# Nanobody swaps against a PUL domain-containing protein from fabids

Target, a PUL domain-containing protein from fabids: MQDYAVLLIEKKDQEDQSQVLSAALVIVEEEILEVDSEFHVLVAIGSLMLDGLVRKIALDLDVEDIAKAAKASKDAKIAEVGVDIELLTKQS

Starting nanobody (VHH), numbered sequentially along the chain: QVQLQESGGGLVQPGGSLRLSCAASGDISNLLNMGWYRQSPGKQRELVATISRRGRTIHVYSVKGRFTISRENAKNAWYLQMNSLKPEDTGVYYCHAIDRELEFSWGQGTQVTVSS

Predicted structure:
């Protein structure tokens, strides 16, 4: 569980960011995560999206669906990062 | 570690179709996401389509409606059906997989050429 956040941070600096982004989106959508792990994966997604090219790829990969689900979370920090990701989708 | 082998590339006229196949071997039970990338002449490698462990498919905008990714779990394979091919689809197509340890695997590539 916490291994995903650590692994994503390691891969973020070593691999093509589109591959790391694709993995992070699948992890947050399809794996069962503890709240802290889910939060950190979402933070990693937002961090990757600061790059405009990566952000366009995230839109192709339906990151808006992920933001919508995060905003609906009962956990306040997950909901807040969902808002942050949604705002990033509108900066292109 | 997962090993990937592409097949199905070739020369085709505009408007034609090709079906690419990717055969996976090794420890495939740990795969998280599978997909296809392509590299056109003079361009960087770009994502084309993905299919997740649960079967969710995503296609980039430039190929939506023309390309379809699918998979066949019994054969440890996934496919890219490419219809209505255009000259700009020319390039080397790579199958790609990501496992739960975030190890990335690539095939060697198969050439697709769309030309009259």
């Amino acid at each position: 569980m916490q291994d995903y956040a650590v692994l994503l941070i390691e891969k973020k600096d070593q691999e093509d960011q589109s591959q790391v982004l694709s993995a992070a989106l699948v992890i947050v959508e399809e794996e069962i995560l503890e709240v802290d792990s889910e939060f950190h994966v979402l933070v990693a997604i937002g961090s990757l999206m600061l790059d405009g090219l990566v952000r366009k790829i995230a839109l192709d990969l339906d990151v808006e669906d992920i933001a919508k689900a995060a905003k609906a979370s009962k956990d306040a920090k997950i909901a807040e990062v969902g808002v942050d990701i949604e705002l990033l989708t509108k900066q292109s | 570690q997962v090993q990937l082998q592409e097949s199905g590339g070739g020369l085709v006229q505009p408007g034609g179709s090709l079906r690419l196949s990717c055969a996976a071997s090794g420890d495939i039970s740990n795969l998280l996401n599978m997909g296809w990338y392509r590299q056109s002449p003079g361009k960087q490698r770009e994502l084309v389509a993905t299919i997740s462990r649960r079967g969710r498919t995503i296609h980039v905008y430039s190929v939506k409606g023309r390309f379809t990714i699918s998979r066949e779990n019994a054969k440890n394979a996934w496919y890219l059906q490419m219809n209505s091919l255009k000259p700009e689809d020319t390039g080397v197509y790579y199958c790609h997989a990501i496992d739960r340890e975030l190890e990335f695997s690539w095939g060697q590539g198969t050439q697709v050429t769309v030309s009259s």

Every structure here is computed, and every binding outcome is inferred from those models rather than measured.

## Round 1: R56Y and L102D

Binder Arg56, in CDR2, forms salt bridges with target Glu29, Asp62 and Asp65. Binder Leu102, in CDR3, rests against target Leu7, Leu8 and Lys11. Swapping both is predicted to destabilize the complex severely, so the starting design remains the current lead. The variant has no reliable placement. Either swap could be responsible: tyrosine removes a positive charge from an acidic patch, and aspartate brings a charge to a greasy one.

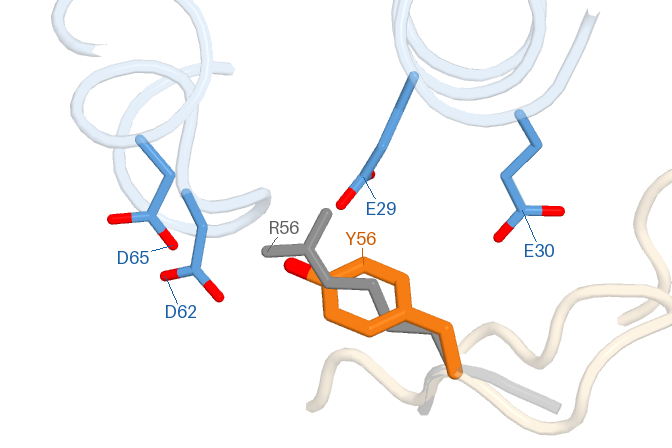
R56Y laid onto the earlier design's pose near target Glu29, Glu30, Asp62 and Asp65, with the old side chain gray, the new one orange and target residues blue. Throughout, dashed lines are the polar contacts of just the one model drawn; the discussion ignores those that don't recur across predictions.

## Round 2: I58V and E101R

Binder Ile58 leans on target Leu61, while binder Glu101 only grazes target Leu7. The pair is predicted to be tolerated, with no gain, and is not kept. Val58 still reaches the leucine, and Arg101 only brushes target Gln2 and Leu7, which may explain why reversing its charge matters little. Binder His96 loses its hydrogen bond to target Gln19.

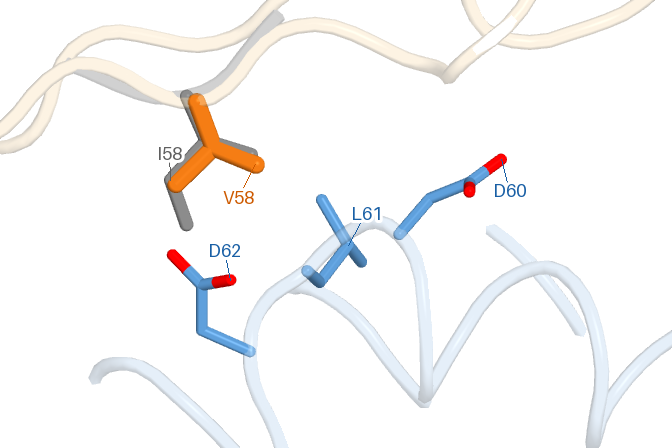
I58V beside target Asp60, Leu61 and Asp62.

## Round 3: I58H and L102Y

These swaps replace the binder's Ile58, against target Leu61, and its Leu102, against target Leu7, Leu8 and Lys11. The variant ranks lower and is dropped. Its pose is uncertain. Rigid rings may fit these leucine surfaces less well than aliphatic chains do, though neither swap is tested alone.

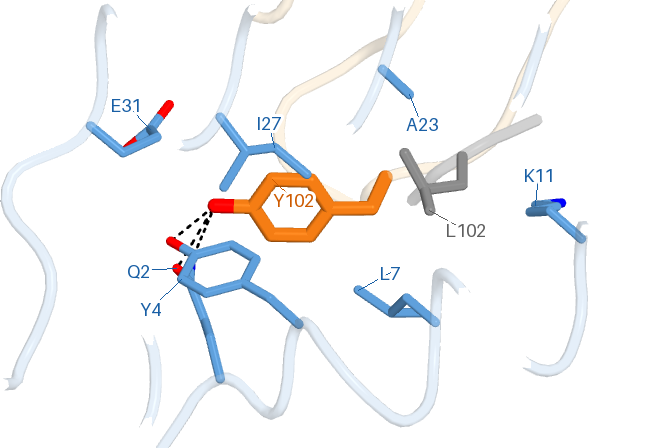
L102Y among target Gln2, Tyr4, Leu7, Lys11, Ala23, Ile27 and Glu31.

## Round 4: I28V and F104H

Binder Ile28, in CDR1, has no steady target contact, while binder Phe104 covers target Glu15, Gln19 and Val20. Together the swaps are expected to reduce affinity sharply, and the current lead stands. No dependable pose emerges, so the contacts cannot say whether the polar ring at 104 or a change within CDR1 is to blame.

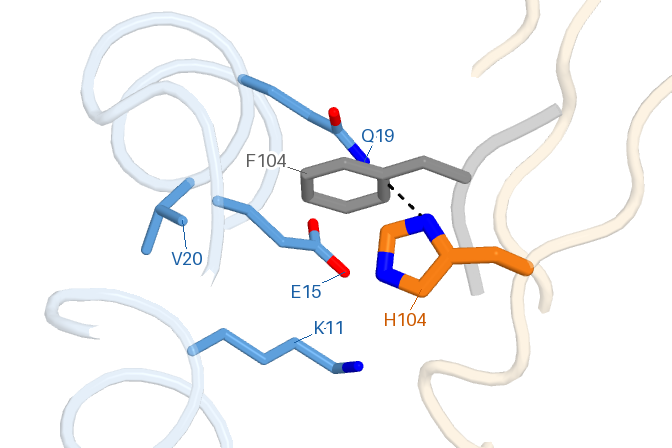
F104H near target Lys11, Glu15, Gln19 and Val20.

## Round 5: L32Y

Binder Leu32, in CDR1, nestles against target Val26, Ile27 and Glu31. Tyrosine here is predicted to be very damaging and is discarded. The binder no longer docks convincingly, perhaps because a long, flat ring cannot fit where leucine meets the helix.

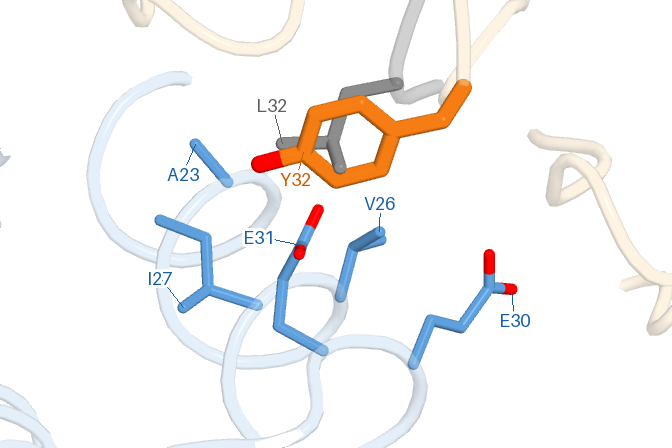
L32Y facing target Ala23, Val26, Ile27, Glu30 and Glu31.

## Round 6: E103D

Binder Glu103 forms a salt bridge with target Lys11. With aspartate the ranking is essentially unchanged, as is the current lead. The shorter side chain scarcely reaches the lysine, and binder His96 loses its hydrogen bond to target Gln19. Neither link seems essential.

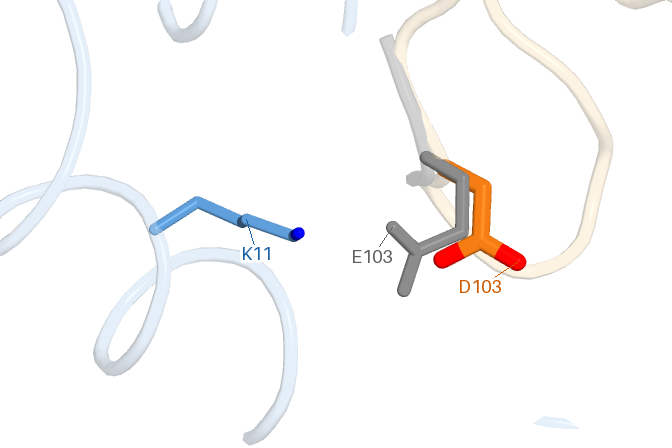
E103D next to target Lys11.

## Round 7: F104T

The ring of binder Phe104 lies across target Glu15, Gln19 and Val20. Threonine is predicted to be tolerated but offers no advantage, so phenylalanine stays. Thr104 only skims Glu15 and Gln19 on the target, suggesting that the ring's coverage contributes little. Lost coverage alone is therefore an unlikely explanation for round 4.

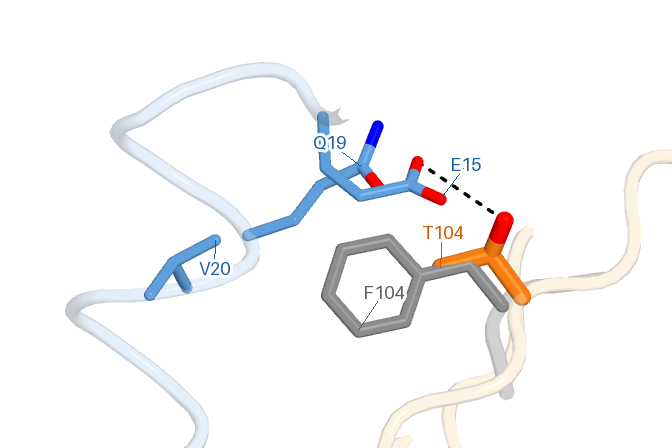
F104T near target Glu15, Gln19 and Val20.

## Round 8: R54Y

Binder Arg54, in CDR2, lies against target Glu30, with hydrogen bonds involving the backbone of each. The swap is expected to reduce affinity and is not adopted. The variant cannot be placed with confidence. A flexible, positive side chain probably suits this acidic end of the helix better than a neutral ring.

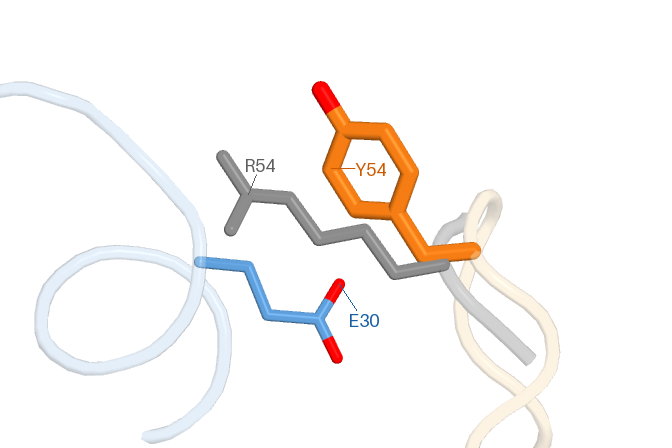
R54Y beside target Glu30.

## Round 9: I58N

Binder Ile58 contacts target Leu61, which lies between Asp60 and Asp62. Asparagine is predicted to stabilize the complex, and this variant becomes the current lead. Asn58 keeps the leucine contact, and the backbone of binder Tyr61 gains a hydrogen bond to target Asp60. Since valine brought no gain in round 2, the amide's polarity may matter more than size, letting this stretch settle beside the aspartates.

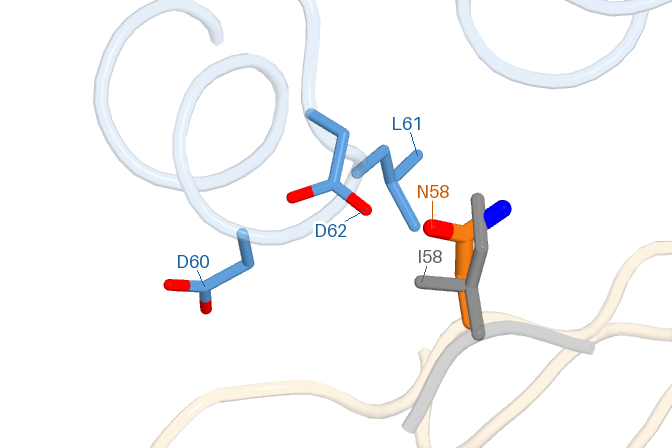
I58N with target Asp60, Leu61 and Asp62.

## Round 10: E103D

The swap returns, now alongside Asn58, with binder Glu103 still paired to target Lys11. Again the predicted effect is neutral, and glutamate is retained. This time Asp103 keeps the salt bridge. Similar outcomes with and without it suggest that the pairing has little influence.

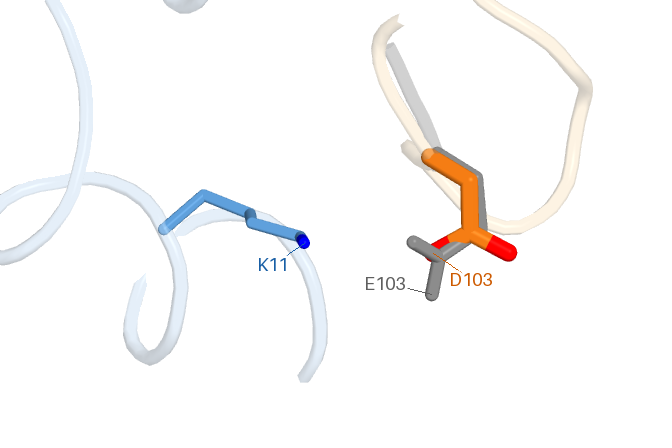
E103D and target Lys11.

## Round 11: R53G, R56Y, N58S and L102G

Binder Arg53 pairs with target Glu31, and binder Arg56 with target Glu29, Asp62 and Asp65. The binder's Asn58 touches target Leu61, and its Leu102 meets target Leu7, Leu8 and Lys11. The combination ranks far lower and is set aside. No trustworthy pose is found. Stripping away salt bridges and hydrophobic contact together is a plausible cause, and the glycines may also loosen their loops.

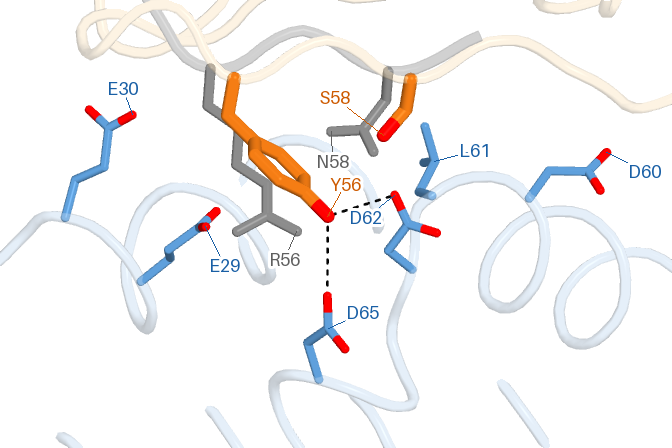
R56Y and N58S near target Glu29, Glu30, Asp60, Leu61, Asp62 and Asp65.

## Round 12: L32H

Binder Leu32 sits against target Val26, Ile27 and Glu31. Histidine is predicted to destabilize the complex greatly, so leucine stays. As with tyrosine, the docking becomes uncertain. Both results suggest that a ring bearing polar atoms is a poor substitute for leucine here.

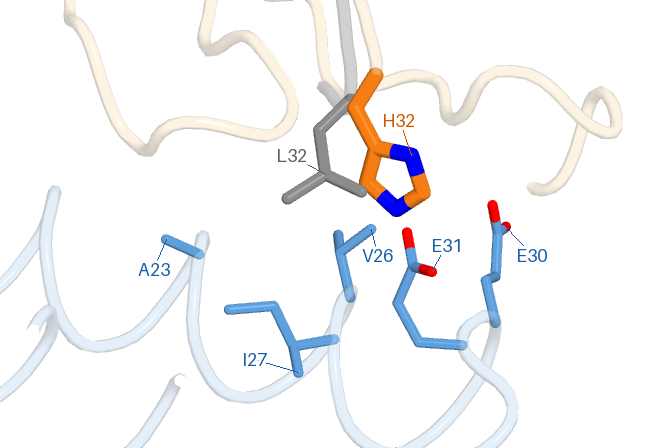
L32H facing target Ala23, Val26, Ile27, Glu30 and Glu31.

## Round 13: N30S, N33L, S52T and E101D

Binder Asn30 has no steady target contact, and binder Glu101 grazes target Gln2 and Leu7. Binder Asn33 hydrogen-bonds to target Ser22 and binder Ser52 to target Glu30, and both touch target Val26. The set is expected to enhance affinity and becomes the current lead.

Leu33 now rests on target Ser22, Thr52 keeps its contacts while adding packing against target Glu30, and Asp101 hydrogen-bonds to target Gln2. Ser30 makes no lasting contact. The backbone of binder Arg100 bonds to target Tyr4 and binder Leu102 reaches target Ile27, although binder Leu32 leaves target Val26. Closer packing along the helix may help, but no single swap can be credited.

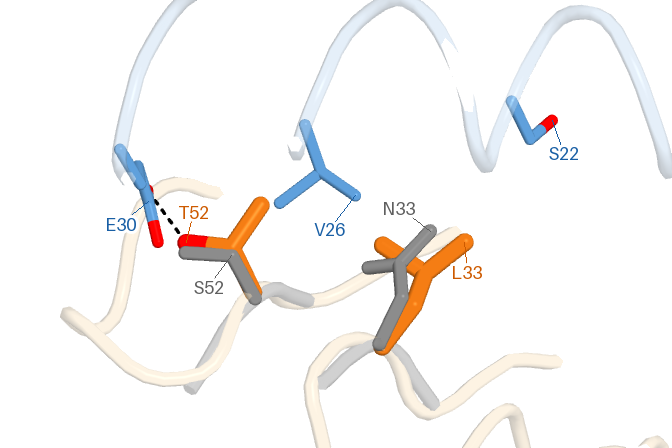
S52T and N33L against target Ser22, Val26 and Glu30.

## Round 14: T52I

Binder Thr52 touches target Val26 and Glu30, hydrogen-bonding to the latter. Isoleucine is predicted to be tolerated without benefit and is not carried forward. Ile52 gives up the hydrogen bond but extends to target Glu29. Nearby, binder Arg53 gains a salt bridge to target Glu30, binder Arg54 loses its bond to that residue's backbone, and binder Leu32 shifts from target Glu31 to Val26. The gains and losses appear to cancel.

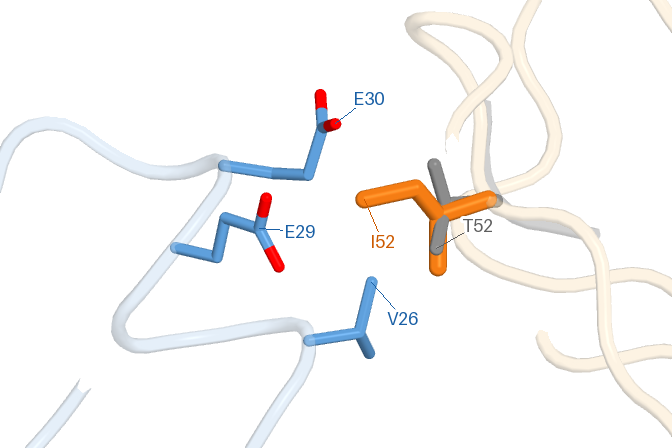
T52I beside target Val26, Glu29 and Glu30.

## Round 15: L32V, R53N, R54H and F104Y

The binder's Leu32 and Arg53 both engage target Glu31, its Arg54 holds target Glu30, and its Phe104 touches target Glu15 and Gln19. Affinity is expected to fall steeply, and none of the swaps is kept. The model gives no credible pose. Losing arginines beside the glutamates is a reasonable suspect, though the other swaps may contribute.

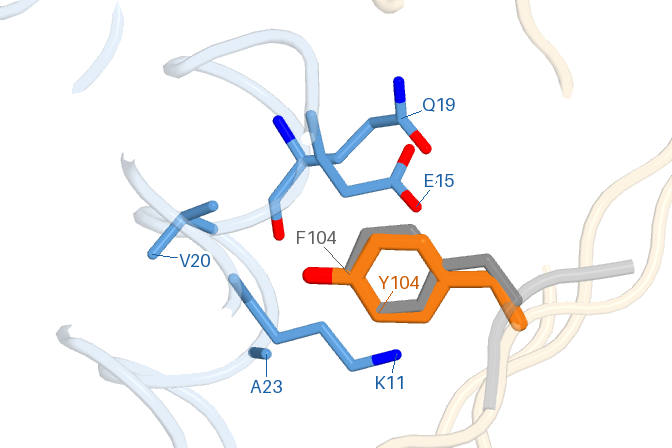
F104Y near target Lys11, Glu15, Gln19, Val20 and Ala23.

## Round 16: L33D

Binder Leu33 lies against target Ser22. Aspartate ranks far below the current lead and is dropped. Asp33 hydrogen-bonds to Ser22 and touches Val26 on the target, much as the original asparagine did. However, binder Asn58 loses a hydrogen bond to target Asp62, and binder Arg100 and Leu102 lose hold of target Tyr4. With asparagine and leucine both accommodated, the likely cost is burying a negative charge against an already acidic target.

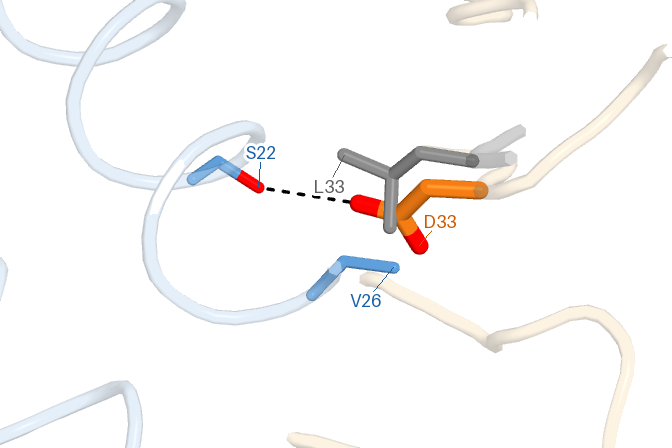
L33D beside target Ser22 and Val26.

## Round 17: M34E and I98L

Binder Met34 makes no steady target contact, while binder Ile98 sits on target Ala23. The pair is predicted to be advantageous and becomes the current lead. Leu98 keeps the alanine contact, and Glu34 stays off the interface. Binder Leu33 gains target Val26, and binder Asn58 bonds to the backbone of target Asp60. Lost are binder Leu32's contact with target Glu31 and the backbone-mediated bonds from binder Arg54 to target Glu30 and binder Arg100 to target Tyr4. A subtle reseating may be responsible, but the swaps cannot be separated.

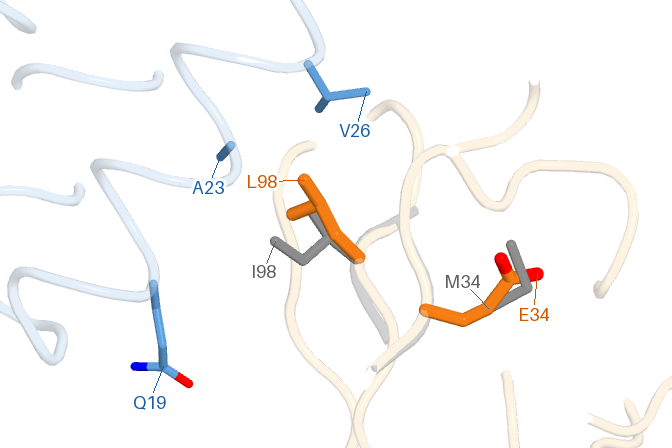
I98L and M34E, shown with target Gln19, Ala23 and Val26.

## Round 18: L31F

Binder Leu31, in CDR1, has no persistent contact with the target. With phenylalanine the design ranks higher and takes over as the current lead. Phe31 does not engage the target either, but binder Leu32 regains target Glu31 and the backbone of binder Leu102 hydrogen-bonds to target Lys11. The effect is probably indirect, perhaps through the shape of CDR1.

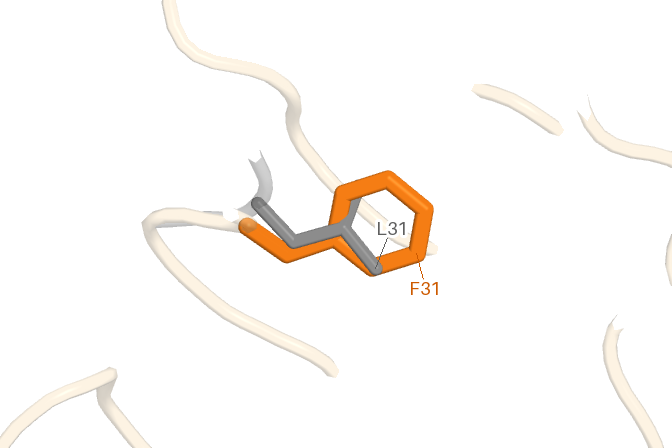
L31F, with no target residue close enough to be drawn.

## Round 19: L32H, R53K, N58I and D101L

Binder Leu32 touches target Glu31, with which binder Arg53 forms a salt bridge. Binder Asn58 contacts target Leu61 and hydrogen-bonds to target Asp62 and the Asp60 backbone, while binder Asp101 grazes target Leu7. These swaps are predicted to be highly damaging, and the current lead holds.

His32 bonds to target Glu31 and touches target Tyr4, but both Lys53 and binder Arg100 lack their former salt bridges to that glutamate. Ile58 keeps only target Leu61, binder Tyr61 loses its bond to target Asp60, and Leu101 has no steady contact. Small gains at binder Phe104 and Trp106 apparently cannot compensate. The result agrees with rounds 9 and 12, although no swap is isolated here.

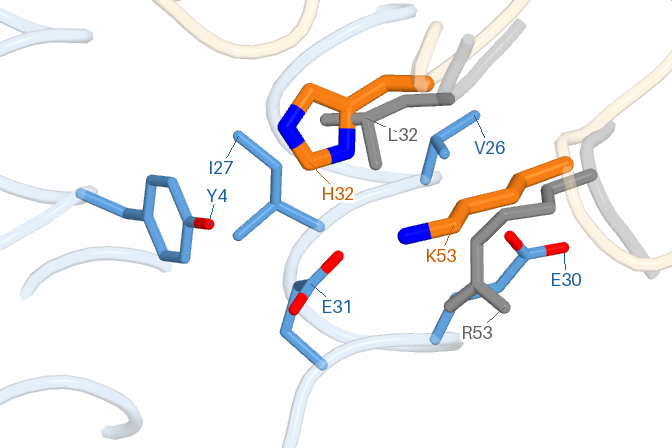
L32H and R53K near target Tyr4, Val26, Ile27, Glu30 and Glu31.

## The resulting design

The best design comes from round 18 and carries N30S, L31F, N33L, M34E, S52T, I58N, I98L and E101D. It ranks far above the start, and its interface is predicted with confidence.

Its sequence: QVQLQESGGGLVQPGGSLRLSCAASGDISSFLLEGWYRQSPGKQRELVATITRRGRTNHVYSVKGRFTISRENAKNAWYLQMNSLKPEDTGVYYCHALDRDLEFSWGQGTQVTVSS

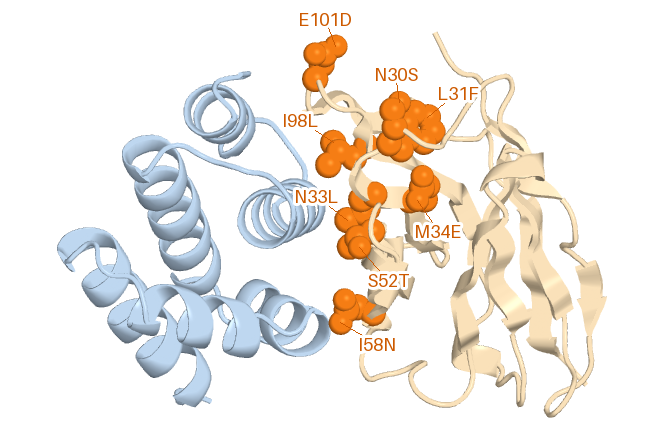
The whole final complex, with the target pale blue, the binder pale orange and side chains that differ from the start as orange spheres.

## What this target wants from a binder

The predictions favor positive charge facing the target's acidic residues. Binder Arg53 and Arg100 pair with target Glu31, Arg54 holds target Glu30, and Arg56 bridges target Glu29, Asp62 and Asp65. Only Arg54 is tested alone, but every variant that removes a CDR2 arginine ranks lower. At binder position 58, the models prefer a small amide that can touch target Leu61 and bond to the flanking aspartates.

Along the target's helices, they favor aliphatic side chains. The binder's Leu32 sits by target Glu31, Leu33 on target Ser22 and Val26, Leu98 on target Ala23, and Leu102 among target Tyr4, Leu7, Leu8 and Ile27. Framework Tyr37 and Trp106 meet target Gln19, and framework Leu47 meets target Leu61. Just off the interface, phenylalanine is favored at binder position 31.

The binder has latitude at position 52 (threonine or isoleucine), 103 (either acid) and 104 (phenylalanine or threonine). The clearest things to avoid, according to the predictions, are tyrosine or histidine at 32, aspartate at 33 and tyrosine at 54. Replacing Leu102 also looks risky, though it is only ever changed together with other residues.